# Designing a minibinder for ribosomal RNA large subunit methyltransferase H

The target is ribosomal RNA large subunit methyltransferase H from a Bdellovibrionales bacterium, possibly just one domain of it. Its binding site spans a helical stretch from W15 to K26, another from Q132 to R144, and nearby loops, including F124 to S130.

Target sequence: MKIYLYWFPSSKENWLKEFIETYEKKISFYQTFQVEALRVKKAGRESSEIKKEHEEKILLSKIRDSDYVIVFDEKGYSCKDSIEFSQKLVHALESSKQRIVFIIGGAFGLGDKVIERSDMRLSFSKLTYSHQVAMVVGLEQIFRSFTIYKGHPYHNA

Starting binder, 66 residues: SEEEELEEINEMFLKAIEKAFKKTGGDIEKMEKVLEEIRKVLSEAPPNLKKEEIEKMLERIEKMIQ

In silico complex, binder last:
């Protein structure tokens, strides 16, 4: 099974690119995993709704019926801890789906059609947080979930 | 404004993460501990969290990387 994480970067921060590559490698030890940066060229009208609609069209074009889709969204379910998050990931891994697709929206959030298509909707905080914070926390939680799922070093207490 | 304060708070989180990533060289145990604390701050934060409270939490996190 392959796992993808789709997101829309708004700036090119070298440290964040290195962070993503580092965690991509760490997660890939456990499961085939790839981060895909997606981009929308600006429309003639640059309203937030138009950009969000274009992002939605791109996401829907990359999602397959055979995918287990997990969106990170502020209004999603907030897990109590990393153990509960790992249980959500294990649920997706044990599905009959062909791929797991994580999605982080751009600066304007996710369109309703992507949310409706999703199989799981998760959140990290009641605070409004940036998509870069979501990316960092999301990557770490995915990696930590695999360490918990495989019963590795953090259970030697 | 509330929006400006939230943007500053998010920038504070990103700067703390950047500093930790550079100092640890990507050491998975050190990064995981730092990010676990950041996740706890995010999950426990009330909607009206003040910048000063976040600064104190981030100082504690910075000491974790020493």
């Amino acid at each position: 099974m392959k796992i993808y994480l789709y997101w829309f970067p708004s700036s090119k921060e070298n440290w964040l690119k290195e962070f993503i590559e580092t965690y991509e490698k760490k997660i890939s030890f456990y499961q085939t995993f790839q981060v895909e940066a997606l981009r929308v060229k600006k429309a003639g009208r640059e309203s937030s709704e138009i950009k969000k609609e274009h992002e939605e069209k791109i996401l829907l074009s990359k999602i397959r019926d055979s995918d287990y889709v997990i969106v990170f969204d502020e209004k999603g379910y907030s897990c109590k801890d990393s153990i509960e998050f790992s249980q959500k990931l294990v649920h997706a891994l044990e599905s009959s789906k062909q791929r797991i697709v994580f999605i982080i929206g751009g600066a304007f959030g996710l369109g309703d059609k992507v949310i409706e298509r999703s199989d799981m909707r998760l959140s990290f905080s009641k605070l409004t947080y940036s998509h870069q914070v979501a990316m960092v926390v999301g990557l770490e939680q995915i990696f930590r979930s695999f360490t918990i799922y495989k019963g590795h070093p953090y259970h030697n207490a | 404004s509330e929006e400006e304060e939230l943007e500053e708070i998010n920038e504070m989180f990103l700067k703390a993460i950047e500093k930790a990533f550079k100092k640890t060289g990507g050491d998975i145990e050190k990064m995981e501990k730092v990010l676990e604390e950041i996740r706890k701050v995010l999950s426990e934060a009330p909607p009206n969290l003040k910048k000063e409270e976040i600064e104190k939490m981030l100082e504690r996190i910075e000491k974790m990387i020493q």

All structures here are computed, and every verdict on binding comes from a prediction of the interface, not a measurement. Each candidate is built on the best design so far, called the current lead, and compared with it.

## L to V at position 6, N to S at position 10

What happens when two side chains in the binder's first helix shrink?

The pair is computed to be favorable, and this candidate becomes the current lead. Binder L6 only grazes target L127 and T128, whereas V6 settles against T128 and Y129. Binder S10 keeps the hydrogen bond that N10 makes to the target's S130 backbone, but gives up T128 and Y129. Elsewhere, binder S43 gains a backbone hydrogen bond with target F124. Smaller residues may seat this loop better, though neither edit can be credited alone.

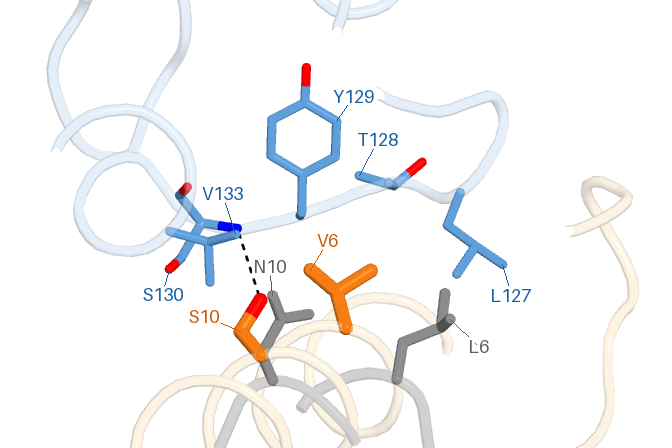
L to V at position 6 and N to S at position 10 near target L127 to S130, with old side chains gray, new ones orange and target residues blue. Here and below, any dashes link polar atoms that lie close in one sampled model; the description keeps to bonds found in a majority of the models.

## L to E at position 14, I to F at position 28

How does a new charge fare alongside a new ring?

Together they are computed to be strongly unfavorable. Binder E14 hydrogen-bonds to target S130 but loses leucine's contacts with W15 and V133. Binder F28 keeps target K26 and F143 while losing T22 and Y23. Either loss of packing could be responsible.

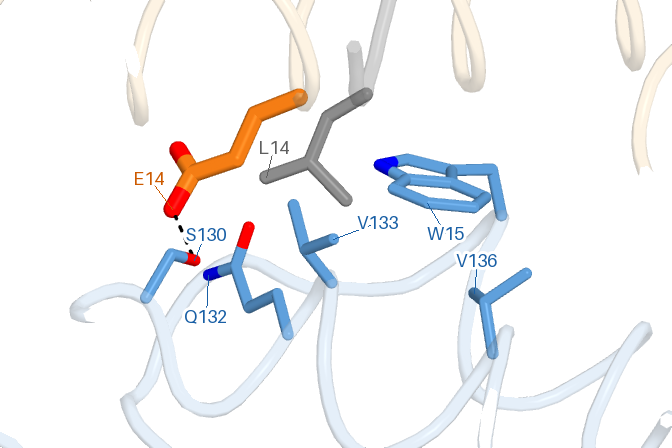
L to E at position 14, near target W15, S130, Q132 and V133.

## I to W at position 28

What does tryptophan do here on its own?

It is computed to be unfavorable by a wide margin. Binder I28 nestles among target T22, Y23, K26 and F143, but W28 leaves them all for H152 and Y154. The ring is probably too large for that niche.

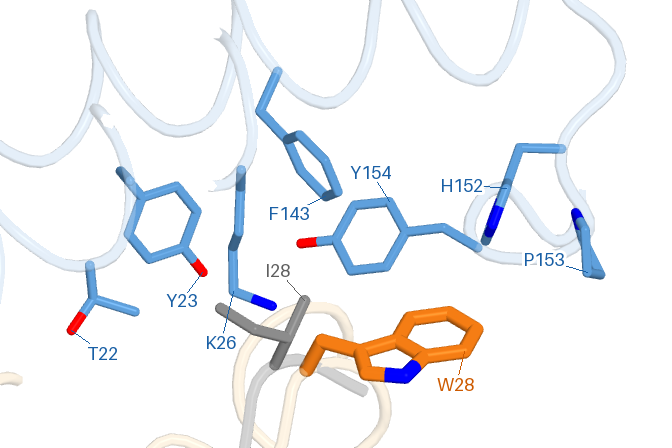
I to W at position 28, with target T22, Y23, K26, F143, H152 and Y154.

## E to L at position 18

Does a hydrophobic residue suit this spot beside target W15?

The edit is computed to be highly unfavorable. Both side chains touch W15, so local contacts do not explain the drop. Farther off, binder S43 loses its bond to target F124, and binder R39 forms a salt bridge with target E140 while approaching the like-charged R144.

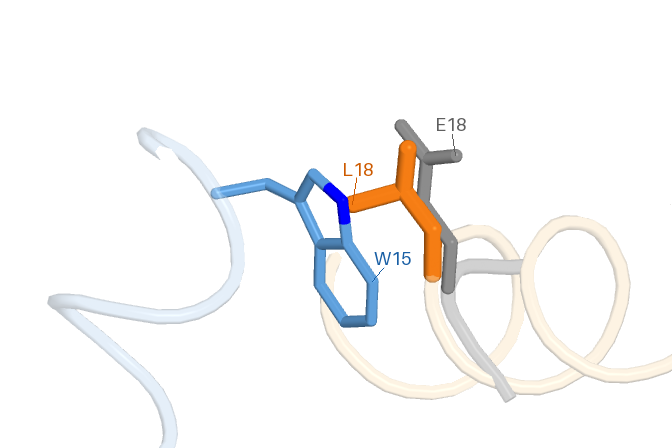
E to L at position 18, beside target W15.

## E to Y at position 18, P to Q at position 47

What about tyrosine there, together with a loop edit?

This candidate is computed to be very unfavorable. Binder Y18 touches target W15, as glutamate does. Binder P47 rests against target K126, whereas Q47 only brushes K126 and L127. The loosened loop contact may contribute, but the edits cannot be separated.

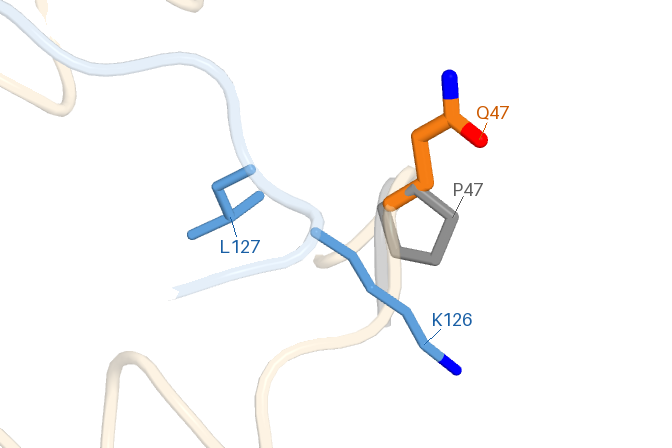
P to Q at position 47, near target K126 and L127.

## L to Y at position 14

Can an aromatic side chain stand in for this leucine?

Tyrosine is computed to be unfavorable. It adds hydrogen bonds to target E13 and W15 but loses leucine's contact with V133, and binder E18 ends up near the similarly charged target E13. The new bonds apparently do not make up for leucine's nonpolar fit.

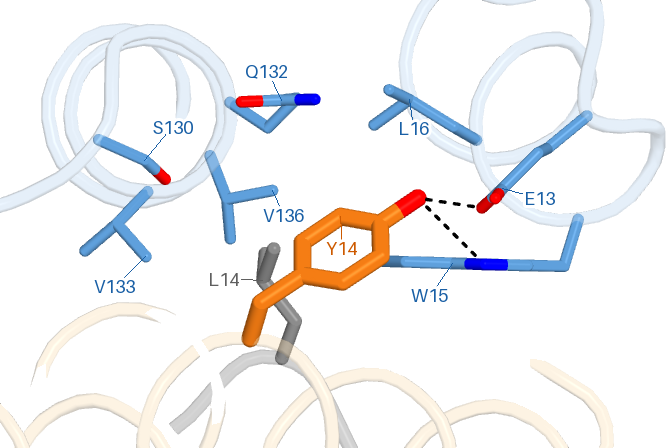
L to Y at position 14, with target E13, W15, Q132 and V133.

## L to T at position 14, L to Y at position 42

What follows from replacing a leucine in each of the first two helices?

The result is computed to be severely unfavorable. In the current lead, binder L14 meets target W15, Q132 and V133, and binder L42 meets S125. The candidate's placement on the target is too uncertain to interpret new contacts or blame either edit.

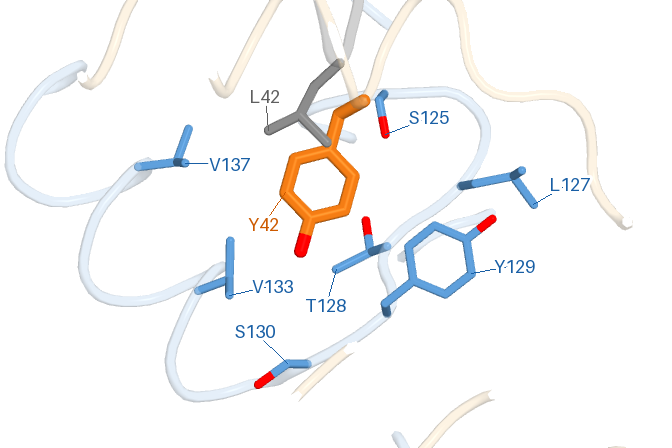
L to Y at position 42, with target S125, Y129, V133 and V137.

## F to I at position 13, F to L at position 21

How does the first helix respond to trading rings for aliphatic side chains?

The trade is computed to be strongly unfavorable. Binder I13 meets target V133 more firmly than F13 does. Binder L21 keeps target F19 and swaps target E18 for W15, while binder I28 loses target Y23 and F143. A smaller residue 21 may underfill this region, though it is not tested alone.

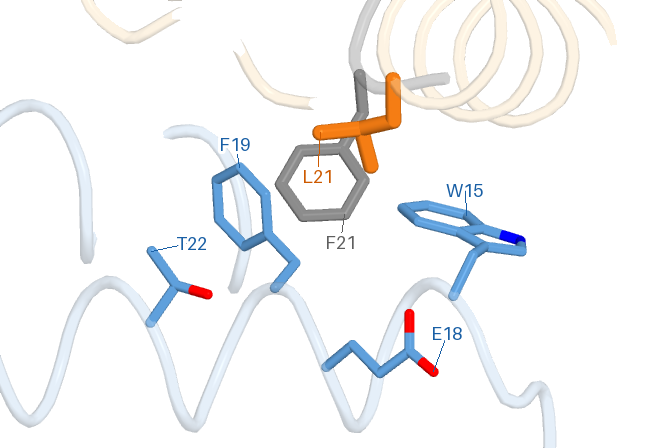
F to L at position 21, with target W15, E18, F19 and T22.

## I to Y at position 28

Where does tyrosine leave the second helix?

This edit is computed to be highly unfavorable. Of isoleucine's target partners, only F143 remains, with T22, Y23 and K26 lost. Binder E32 also loses its backbone hydrogen bond to target R144. Again, a ring seems to fit poorly here.

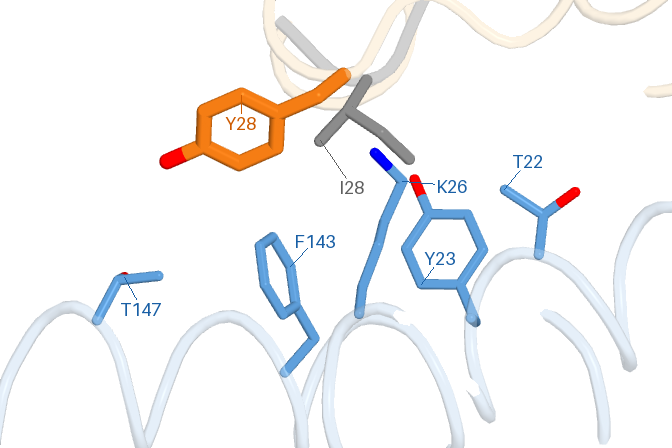
I to Y at position 28, with target T22, Y23, K26 and F143.

## P to I at position 47

Can another nonpolar residue replace the loop proline?

Isoleucine is computed to be unfavorable. It gives up proline's contact with target K126 and only skims L127. Proline restricts the backbone, which may help hold the binder's loop against the target.

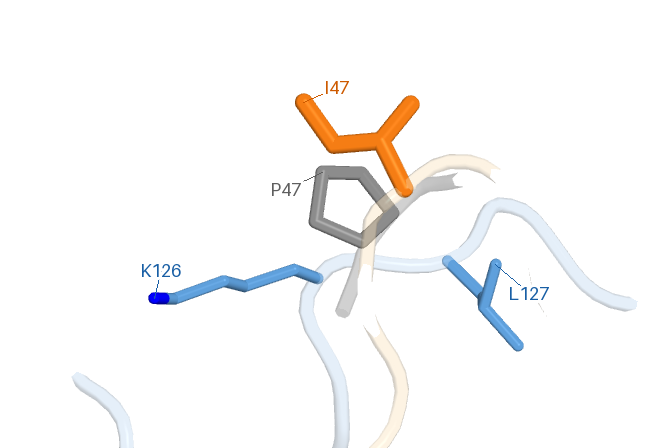
P to I at position 47, near target K126 and L127.

## L to M at position 42

What does a longer, flexible side chain bring?

The edit is computed to be unfavorable. Binder M42 keeps leucine's packing and backbone hydrogen bond with target S125 and also reaches Y129, V133 and V137. However, binder S43 loses its bond to target F124, and binder P47 parts from target K126. The extra reach may come at its neighbors' expense.

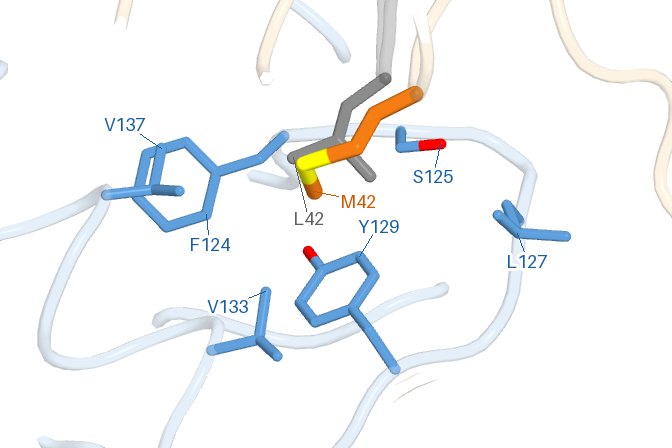
L to M at position 42, with target S125, Y129, V133 and V137.

## F to W at position 21

How does a larger ring fare at this position?

Tryptophan is computed to be favorable, so this candidate takes over as the current lead, keeping V6 and S10. Binder F21 touches target E18 and F19, and W21 retains these while adding W15, T22 and Y23. Its broad ring likely covers more of this aromatic-rich surface without disturbing other contacts.

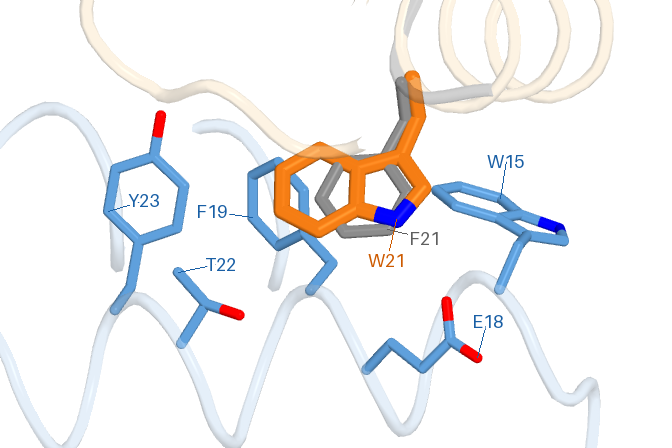
F to W at position 21, with target W15, E18, F19, T22 and Y23.

## I to V at position 28, L to M at position 42

What if position 28 shrinks while position 42 lengthens?

The combination is computed to be unfavorable. Binder V28 keeps isoleucine's contacts with target Y23, K26 and F143. Binder M42 again extends beyond target S125 to Y129, V133 and V137, while the binder's links to F124 and K126 disappear. This resembles methionine alone, leaving valine's own effect unclear.

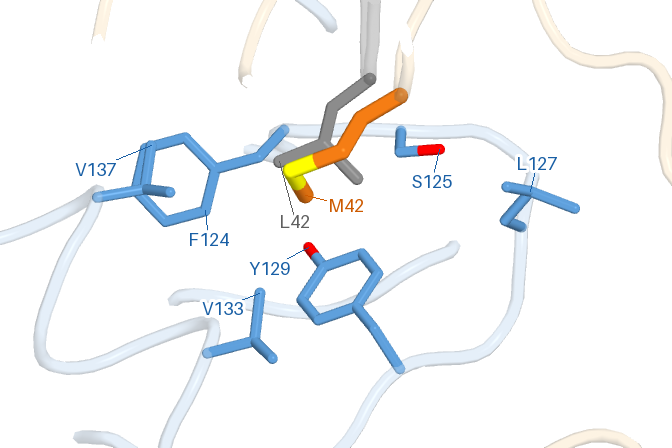
L to M at position 42, near target F124, S125, Y129, V133 and V137.

## L to M at position 42, P to A at position 46

How does methionine behave when paired with a loop alanine?

This pair is computed to be about neutral, and the current lead stays. Binder M42 gains the same partners as before but loses the hydrogen bond to target S125. Binder A46, like proline, hardly reaches target L127. New contacts from binder V6, I9 and F13 to target Y129 may offset lost ones with F124, K126 and L127.

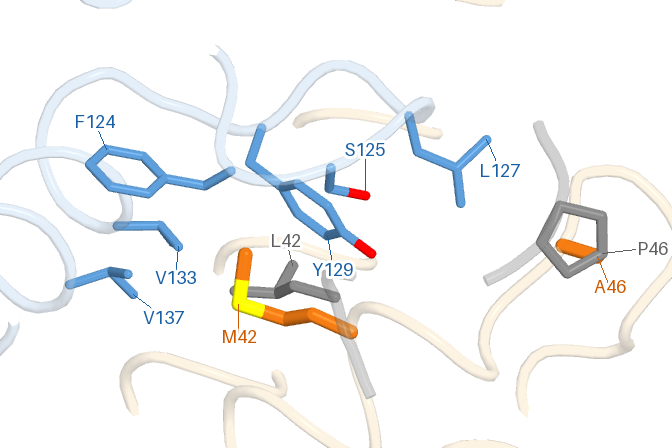
L to M at position 42 and P to A at position 46, with target S125, L127, Y129, V133 and V137.

## L to N at position 14, I to F at position 28

What comes of an uncharged polar residue at 14 with phenylalanine at 28?

These edits are computed to be very unfavorable. Binder N14 hydrogen-bonds to target Q132 but abandons leucine's packing against W15, Q132 and V133. Binder F28 keeps target K26 and loses Y23 and F143. Both positions shed nonpolar contact, so either could matter.

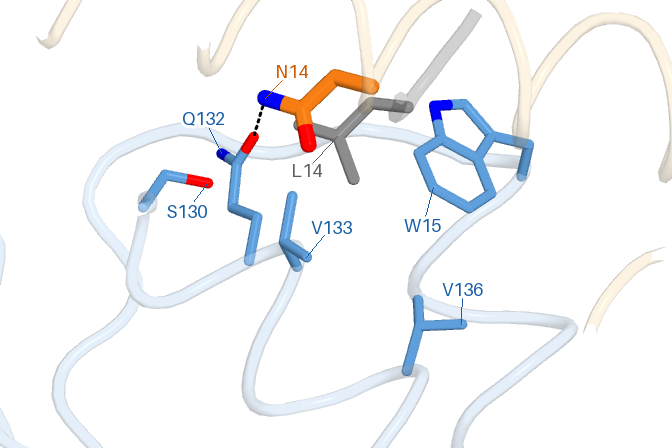
L to N at position 14, with target W15, Q132 and V133.

## E to L at position 3, S to D at position 43

What is the effect of moving an acidic residue from one helix to the other?

The move is computed to be unfavorable. Binder position 3 has no lasting target contact with either residue. Binder D43 lacks serine's backbone hydrogen bond with target F124 and only grazes S125, making it the likelier cause, though this is not isolated.

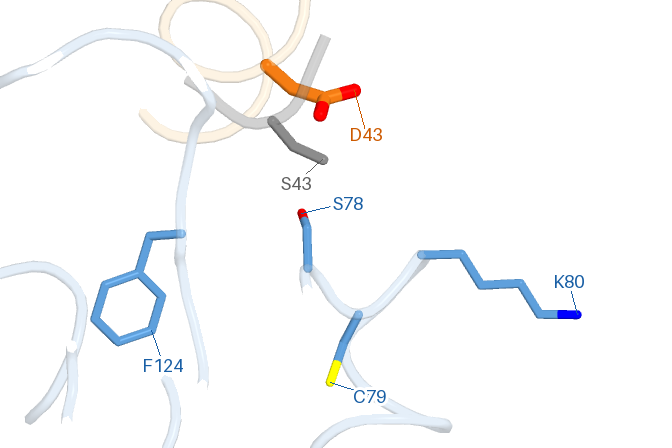
S to D at position 43, with target S78, C79, K80 and F124.

## What the predictions favor

The best design carries L to V at position 6, N to S at position 10 and F to W at position 21. It is computed to be far more favorable than the start, with a confidently predicted interface.

Final binder: SEEEEVEEISEMFLKAIEKAWKKTGGDIEKMEKVLEEIRKVLSEAPPNLKKEEIEKMLERIEKMIQ

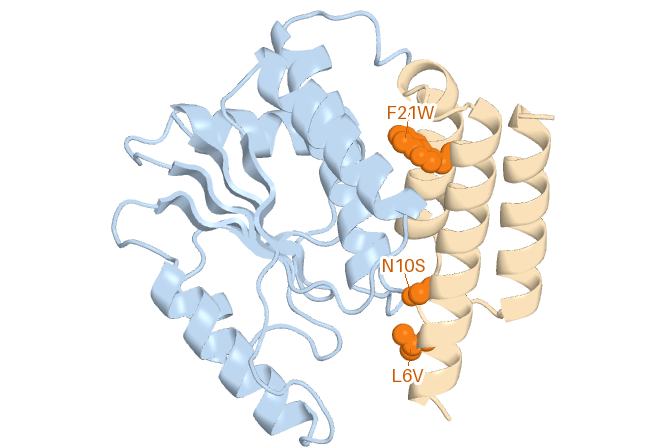
The final complex, with the target pale blue, the binder pale orange and side chains that differ from the start as orange spheres.

The predictions favor a hydrophobic core matched in size to the target: binder W21 spread across target W15, F19 and Y23, binder L14 against W15 and V133, and binder I28 beside Y23, K26 and F143. Binder I17 and L35, never varied, add nonpolar contact, and binder E32 forms a salt bridge with target R144.

Along the target's F124 to S130 loop, they favor the small binder pair V6 and S10, the backbone hydrogen bonds of binder L42 and S43, and a proline at 47. Glutamate is preferred at binder position 18, for reasons the contacts leave open.

They argue against rings at binder position 28, polar or aromatic replacements at 14, and methionine alone at 42. Many unfavorable candidates also bring binder R39 near target R144 or lose the backbone bond to F124, so new contacts are best weighed against what they displace.